Interviewer: The target is a thioesterase domain-containing protein from Cytophagia, possibly just one domain of it: MNKTEHYDFLVKLFHSAPINKTIFVGSDMSLSDGEAKYELTVKEEFFHGGEAMHGAIYFKLLDDAAYFACATEVDDYFLVTKSYQIEFVRPVMGGKLTAKGKLLKADENGFLASSEILNEEGKVVGKGEGIFVKSRKPMPKLKD

The starting design is a nanobody: EVQLVESGGGLVQAGGSLRLSCVASGITVSRNILAWYRQPPGNERDWVATIGRRTTGYADSVKGRFTVSRDNAKNTLYLQMNSLEPEDTATYYCWDLNTKIWGQGTLVTVSS

Predicted complex (target, then binder):
């Protein structure tokens, strides 16, 4: 697969996920070499009882941005998240979020990637690093 | 059978340059994620550099001095080492991420 076909496939893979077609509908993913940008507008459904975005939503954005940054290097086997260490920096009560992922290295421990979420003011609201590994599952074949 | 064979090590004075080669068989260098590691005498093996399909990465201790590259026609991975320091003295290994196969290594000695 050439680079354009590979990144088009990865974007389709992202949008084919049931979670992105339902809970996270309106998600947007774009890719470059070892990098990913994941954009999402905050919905009230994302709030915990304290009227701010739930920590699980931070993880979803951070994990997918880092994951797809790593996926730009891989076209044979499905990657999975092995671990991710997260720092919650600022509460989020709305607006458009941009998560940026960056592949840092690939070594015997797997793929190390960082990601951060920026609010509309360009301030970091969450960040961290994760380790991603190839699973035994081949890359899926996509349908319409 | 997958094999990785390093060469090009030797004795070099501090400030000098050396190019290491890793000739691969049983894998295709252009398609694989490959890395250089080094093991200083009496120490553990350390990551040096990785060349992937899209990106390259370097350990902080070698960034700006070392360059990883490949020649697809020769199925060979290279490590260009410039501005060598005595702390770069080590046995250098190439490694393939998919097969997890190591080469046998090539010794680099940097004298002051």
């Amino acid at each position: 697969m050439n680079k354009t076909e590979h990144y088009d496939f990865l974007v389709k893979l992202f949008h084919s996920a049931p979670i992105n077609k339902t809970i996270f509908v309106g998600s947007d993913m774009s890719l470059s070499d070892g990098e990913a940008k994941y954009e999402l507008t905050v919905k009230e459904e994302f709030f915990h009882g304290g009227e701010a975005m739930h920590g699980a939503i931070y993880f979803k954005l951070l994990d997918d941005a880092a994951y797809f940054a790593c996926a730009t290097e891989v076209d044979d086997y499905f990657l999975v998240t092995k671990s991710y260490q997260i720092e919650f920096v600022r509460p989020v009560m709305g607006g458009k979020l941009t998560a940026k992922g960056k592949l840092l290295k690939a070594d015997e421990n797997g793929f190390l990637a960082s990601s951060e979420i920026l609010n509309e003011e360009g301030k970091v609201v969450g960040k961290g690093e994760g380790i991603f590994v190839k699973s035994r599952k081949p890359m899926p074949k996509l349908k319409d | 059978e997958v094999q990785l064979v390093e060469s090009g090590g030797g004795l070099v004075q501090a400030g000098g340059s050396l190019r290491l080669s890793c000739v691969a068989s049983g894998i295709t260098v252009s398609r694989n994620i490959l890395a250089w590691y080094r093991q200083p005498p009496g120490n553990e093996r350390d990551w040096v550099a990785t060349i992937g399909r899209r990106t390259t990465g370097y350990a902080d201790s070698v960034k700006g001095r070392f360059t990883v590259s490949r020649d697809n026609a020769k199925n060979t991975l290279y490590l260009q080492m410039n501005s060598l320091e005595p702390e770069d003295t080590a046995t250098y290994y190439c490694w393939d991420l998919n097969t997890k196969i190591w080469g046998q290594g090539t010794l680099v000695t940097v004298s002051s």

How does it sit on the target?

Designer: These structures and outcomes are computed predictions, assessed at the interface, not measurements. Numbering runs sequentially along each chain, without an antibody scheme.

In the binder's CDR2, R53, R54 and T55 all hydrogen-bond to the target's E73. R53 also makes a salt bridge with the target's D75, while R54 reaches its K3, H6 and D33, and T50 bonds to its A106 backbone. The binder's framework residues Y37 and W47, with W95 of CDR3, cover the target's K105, D107 and E108. The binder's I33 in CDR1 and L97 in CDR3 rest against the target's F111, and CDR3's N98 bonds to its K134.

Interviewer: Take G52S, R54D and L97Y together. What's the predicted effect on binding?

Designer: Negative. The variant has no reliable placement, so its contacts can't be read. Aspartate at 54 might be repelled by the target's D33 and E73, but any of the swaps could be responsible.

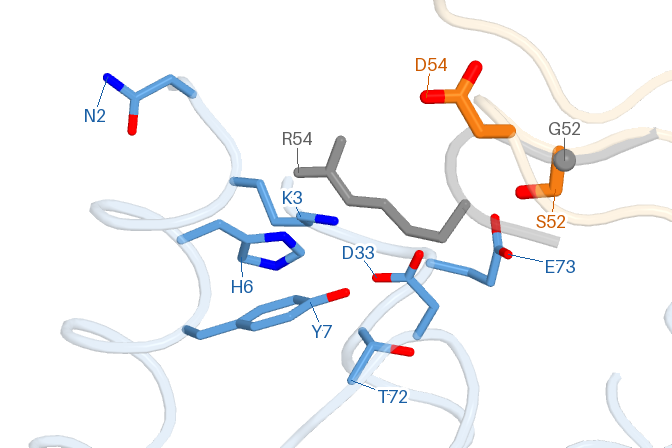
R54D and G52S laid onto the earlier pose near the target's H6, D33 and E73, with old side chains gray, new ones orange and target residues blue. Here and below, any dashes link polar atoms that lie close in one sampled model; some don't hold up in repeat predictions, and the text doesn't count them.

Interviewer: Is the variant with R54K and L97Y predicted to be the better binder?

Designer: No, predicted worse, again with an uncertain pose. Lysine keeps the charge but lacks arginine's flat, hydrogen-bonding tip, and tyrosine adds bulk where leucine meets the target's F111. Their effects can't be separated.

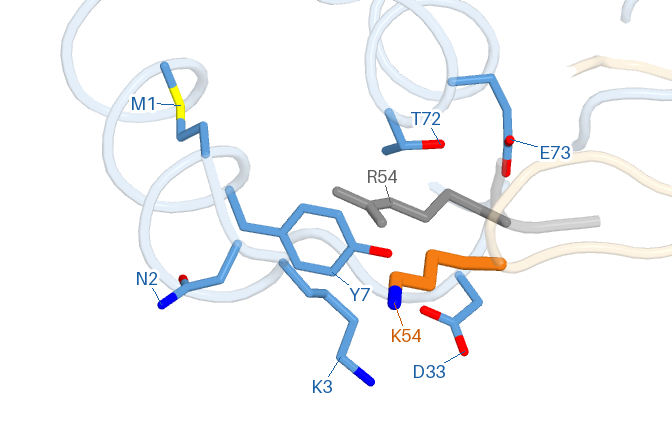
R54K with the target's K3, D33 and E73.

Interviewer: I only have budget for predicted improvements. Does G52V qualify?

Designer: It doesn't; predicted binding goes down. Glycine only grazes the target's E73, and with valine the complex has no trustworthy pose. Valine may not suit the CDR2 loop as it stands, but no contacts show why.

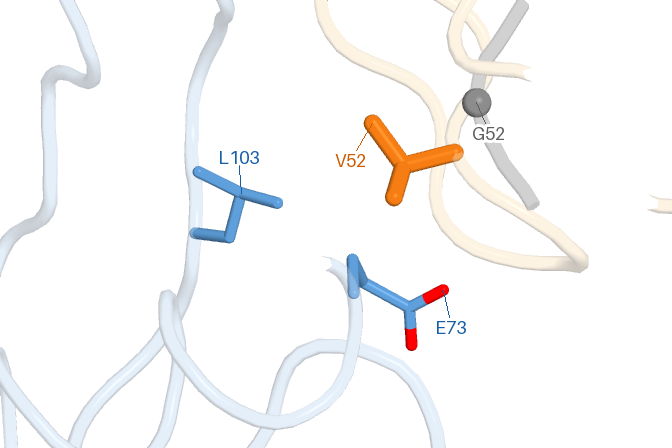
G52V with the target's E73 and L103.

Interviewer: True or false: R53S with L97S changes predicted binding very little.

Designer: False; it deteriorates, and the docking is unresolved. Serines can supply neither R53's salt bridge to the target's D75 nor L97's greasy surface against its F111, so either loss might matter.

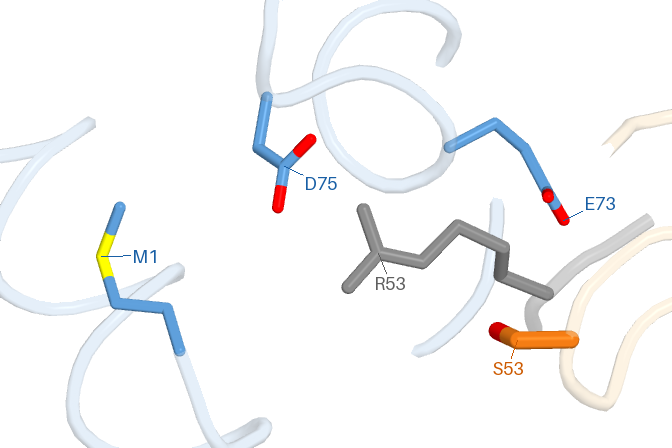
R53S laid onto the earlier pose beside the target's E73 and D75.

Interviewer: What does L97M alone do to predicted binding?

Designer: The effect is positive. Leucine touches just the target's F111, whereas methionine also reaches A106, D107 and G110. Its longer, flexible chain probably follows this surface more closely. The binder's R54 also gains a hydrogen bond to the target's T72 backbone. This becomes the best design so far, and we build on it.

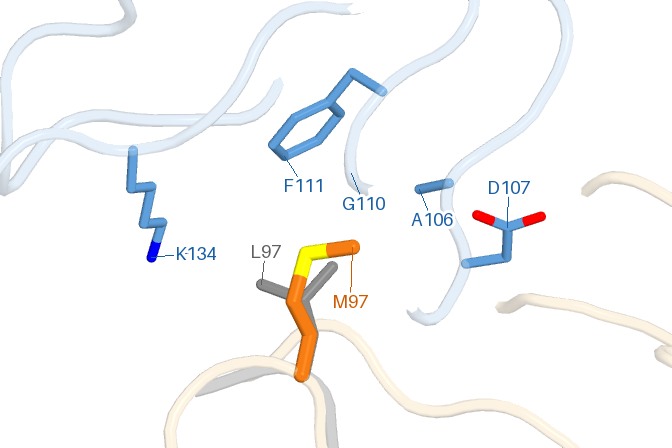
L97M among the target's A106, D107, G110 and F111.

Interviewer: Is an R53K variant of that design predicted to bind better?

Designer: No, predicted worse. Lysine keeps both the backbone hydrogen bond to the target's E73 and the salt bridge to D75. Elsewhere, the binder's T55 gains contact with E73, but R54 loses its bond to the target's T72 and M97 leaves G110. The cost may be indirect.

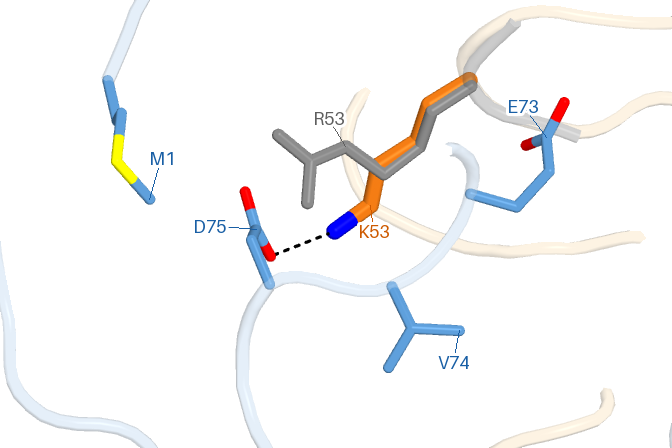
R53K beside the target's E73 and D75.

Interviewer: Would R54Y with T55K qualify as a predicted improvement?

Designer: It wouldn't; predicted binding drops sharply, and no dependable pose emerges. The pair replaces an arginine bonded to the target's H6 and T72 and a threonine bonded to its E73. I can't assign the drop to either swap.

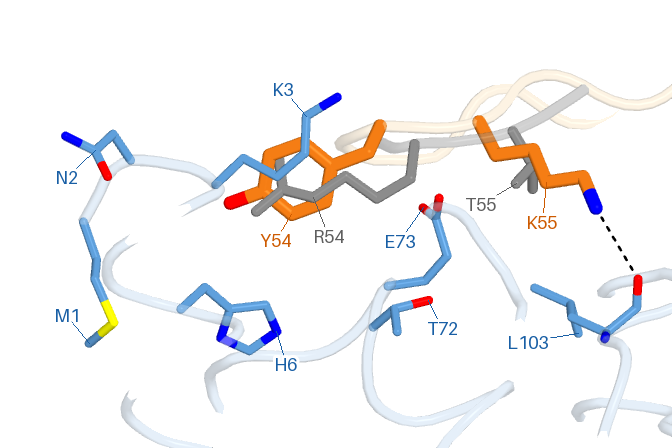
R54Y and T55K near the target's H6, T72 and E73.

Interviewer: True or false: R31S, T55F and N98T together leave predicted binding nearly unchanged.

Designer: False; it deteriorates. In this design, CDR1's R31 has a salt bridge to the target's D75, which serine gives up. Threonine at 98 loses the hydrogen bond to the target's K134. Phenylalanine at 55 reaches the target's L103 and K105, but has no hydroxyl to offer E73, and the binder's R54 loses its bond to H6. The added nonpolar contact apparently doesn't repay the polar losses.

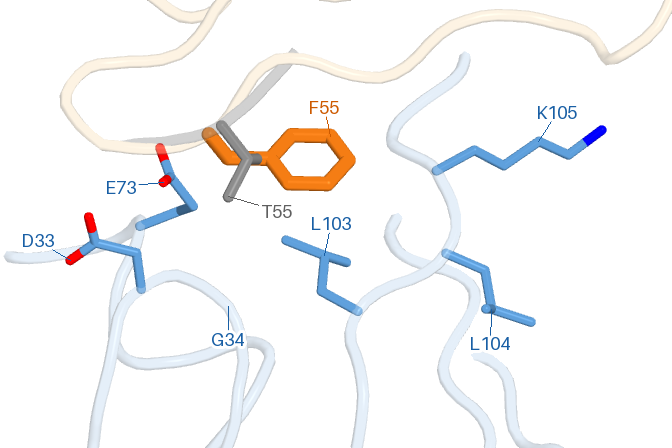
T55F near the target's E73, L103 and K105.

Interviewer: What's the predicted effect of G52D, R54Y and T55Q?

Designer: Strongly negative, with no credible binding position. Aspartate at 52 would put a negative charge near the target's E73, a plausible problem, but the hydrogen-bonding side chains at 54 and 55 are replaced too.

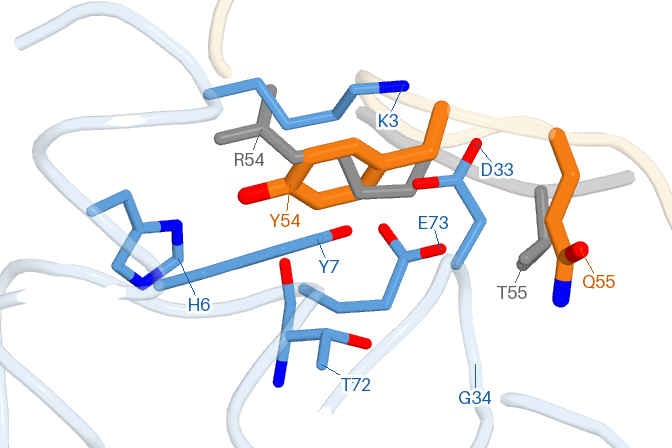
R54Y and T55Q laid onto the earlier pose near the target's H6, D33 and E73.

Interviewer: Is the variant with R54Y and G57L predicted to be the better binder?

Designer: Yes, predicted better. Tyrosine gives up arginine's hydrogen bonds to the target's H6 and T72, but lies against K3, H6, T72 and E73 and keeps the backbone bond to E73. At CDR2 position 57, glycine makes no consistent contact, while leucine covers the target's strand at L103, L104 and K105. That nonpolar patch may explain why tyrosine works in this company, though neither swap is isolated. Both carry forward in the best design so far.

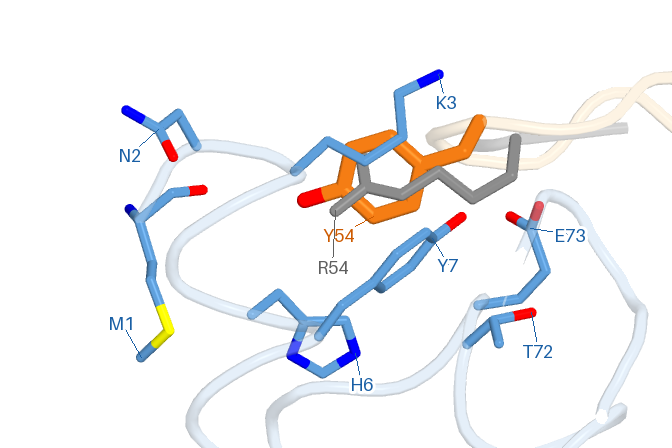
R54Y against the target's K3, H6, T72 and E73.

Interviewer: Do T55D and L57P together earn a place in my budget?

Designer: They don't; predicted binding falls a long way. Aspartate loses threonine's side-chain bond to the target's E73 and sits against D33 and G34, an acid among acids. Proline loses the target's L103 and restricts the binder's backbone. The binder's Y37 and W47 also lose packing with the target's E108 and D107, suggesting a wider disturbance.

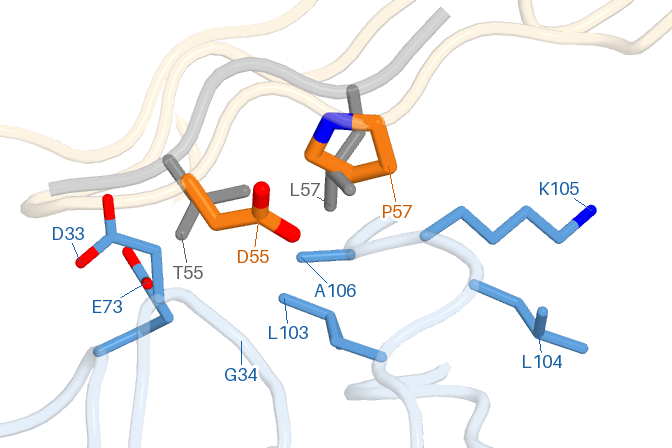
T55D and L57P near the target's D33, E73 and L103 to K105.

Interviewer: True or false: on the design carrying Y54 and L57, R53K changes predicted binding very little.

Designer: True. Lysine retains the backbone bond to the target's E73 and the salt bridge to D75, and lies closely against D75. The neighbouring losses seen earlier don't recur, so the swap's cost seems to depend on its surroundings. R53 stays.

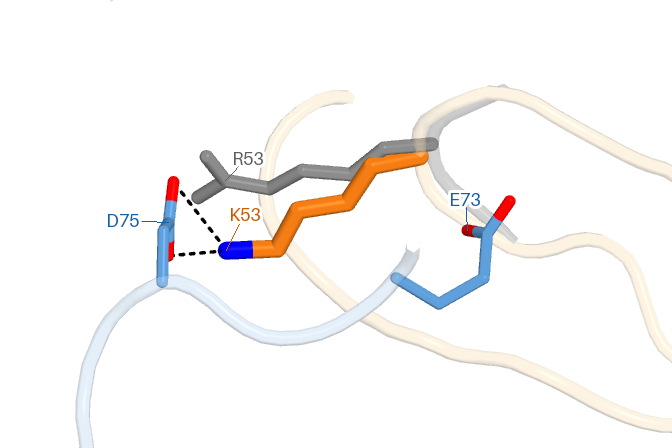
R53K with the target's E73 and D75.

Interviewer: What is T55K alone predicted to do?

Designer: It's neutral. Lysine gives up threonine's side-chain bond to the target's E73 but bonds to the D33 backbone. The binder's Y54 gains the target's Y7, while M97 loses D107. These trades seem to cancel, and T55 stays.

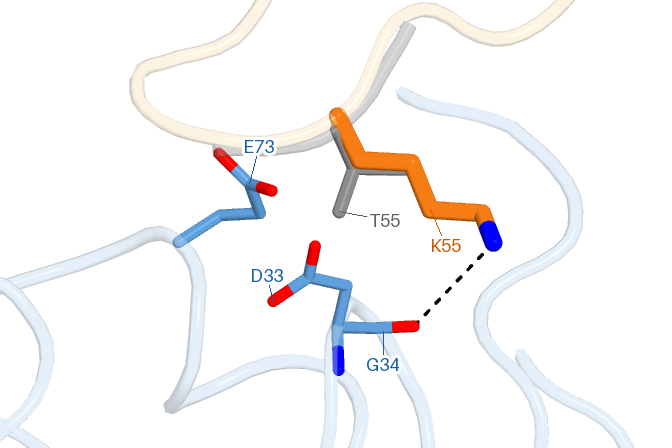
T55K near the target's D33, G34 and E73.

Interviewer: Is the variant with T50S, Y54W and M97S predicted to bind better?

Designer: No, predicted worse. Tryptophan touches the same target residues as tyrosine. Serine at 50 keeps the hydrogen bond to the target's A106 but loses threonine's packing there, and serine at 97 lets go of A106, D107 and F111. I suspect the smaller side chains more than the larger ring.

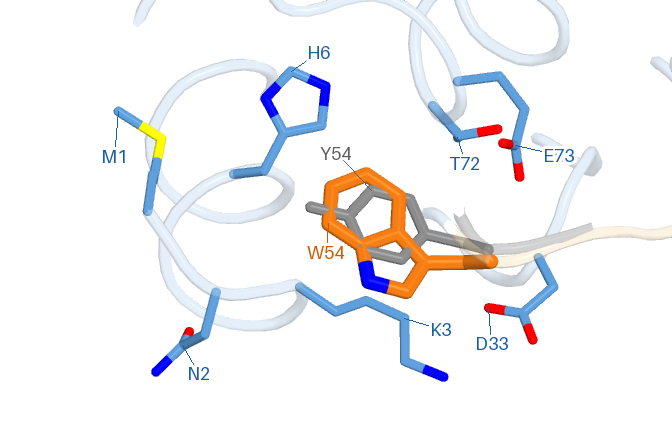
Y54W near the target's K3, H6, T72 and E73.

Interviewer: Does L57R qualify as a predicted gain?

Designer: It doesn't; predicted binding goes down steeply, and the binder has no settled pose. Leucine covers the target's L103 to K105. Arginine would bring a long, charged chain to a partly nonpolar spot beside the positive K105, probably a poor match.

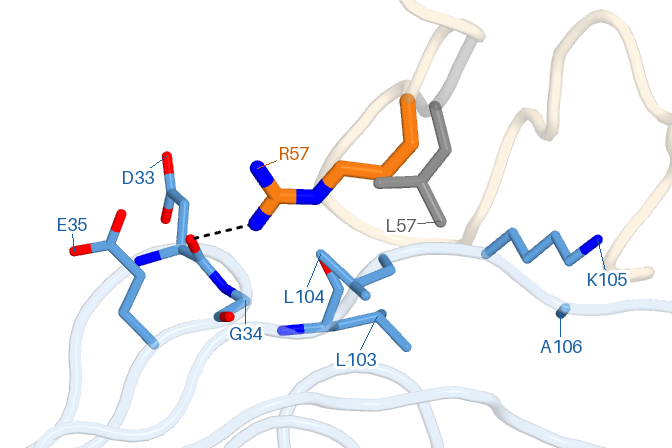
L57R by the target's L103, L104 and K105.

Interviewer: True or false: G52V, R53K and T55K together change predicted binding very little.

Designer: False; it improves greatly. Valine now sits against the target's E73, which glycine only brushes. K53 adds a backbone-to-backbone hydrogen bond with E73 and keeps the D75 salt bridge. K55 gives up its position's hydrogen bonds to E73 but stays in contact, and the binder's Y54 gains a bond to the target's H6 and contact with Y7.

Each lysine alone is neutral on this background, and valine alone hurts the starting design. I infer that the reshaped loop fits around E73 as a unit. All of these swaps join the best design so far.

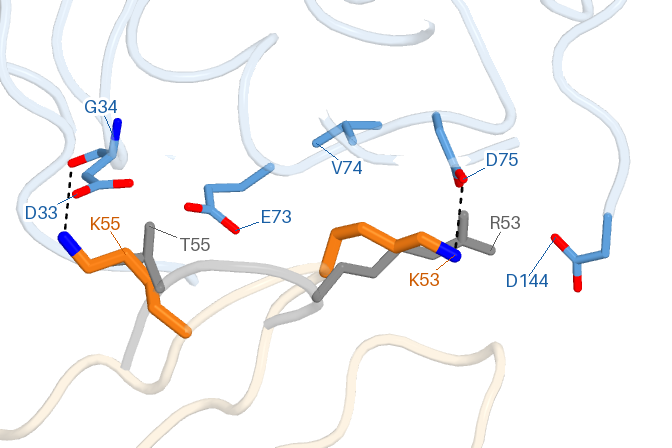
R53K and T55K near the target's D33, E73 and D75.

Interviewer: What's the predicted effect of K53E with L57I?

Designer: Strongly negative. Isoleucine touches the target's L103 and K105 just as leucine does here. Glutamate keeps the backbone bonds to E73, but replaces the salt bridge with a like charge close to the target's D75. Repulsion is the likelier cause, though the swaps come together.

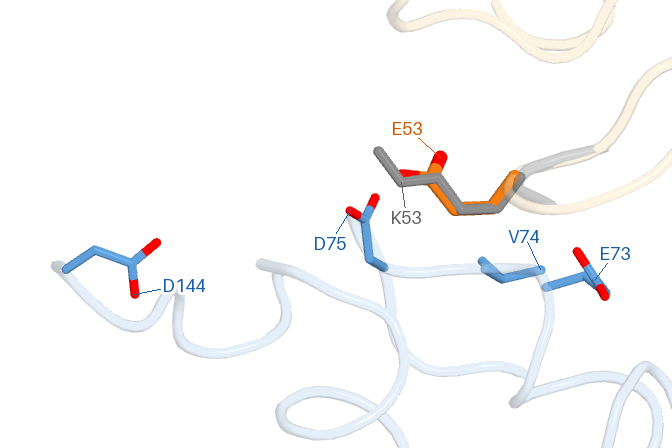
K53E beside the target's E73 and D75.

Interviewer: Is the Y54F variant predicted to be the better binder?

Designer: No, predicted comparable. Without the hydroxyl, the hydrogen bond to the target's H6 goes, as do contacts with Y7 and T72. The ring still meets K3, H6 and E73, and picks up N2. That suggests the ring matters more than its hydroxyl. Y54 stays.

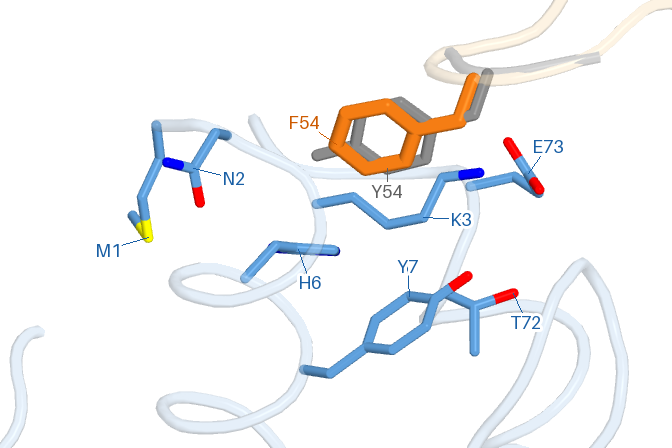
Y54F near the target's N2, K3, H6 and E73.

Interviewer: Which design comes out best overall?

Designer: The one with G52V, R53K, R54Y, T55K, G57L and L97M. It is predicted to bind far better than the start, with a confidently modelled interface. Its sequence is: EVQLVESGGGLVQAGGSLRLSCVASGITVSRNILAWYRQPPGNERDWVATIVKYKTLYADSVKGRFTVSRDNAKNTLYLQMNSLEPEDTATYYCWDMNTKIWGQGTLVTVSS

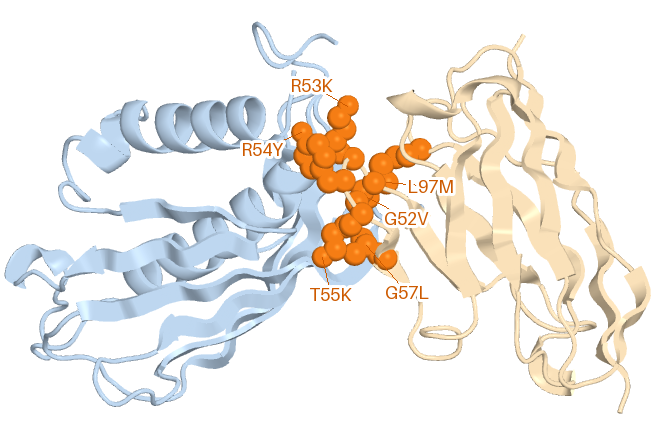
The final complex, with the target pale blue, the binder pale orange and side chains that differ from the start as orange spheres.

Interviewer: So what does this target want from a binder?

Designer: The predictions favor a CDR2 fitted around the target's E73, with a positive side chain at 53 facing D75 and an aromatic ring at 54 against K3 and H6. Valine at 52 and lysine at 55 are favored in combination with K53, not as separate gains. They also favor leucine at 57 on the target's L103 and K105, and methionine at 97 against its A106 and F111.

The binder's I33, Y37, W47, T50, W95 and N98 continue to support the interface, though none is tested alone. The predictions disfavor arginine at 57 and, judging from combined swaps, proline at 57, serine at 97, and acidic side chains at 52 to 55, where the target presents its own D33, E73 and D75.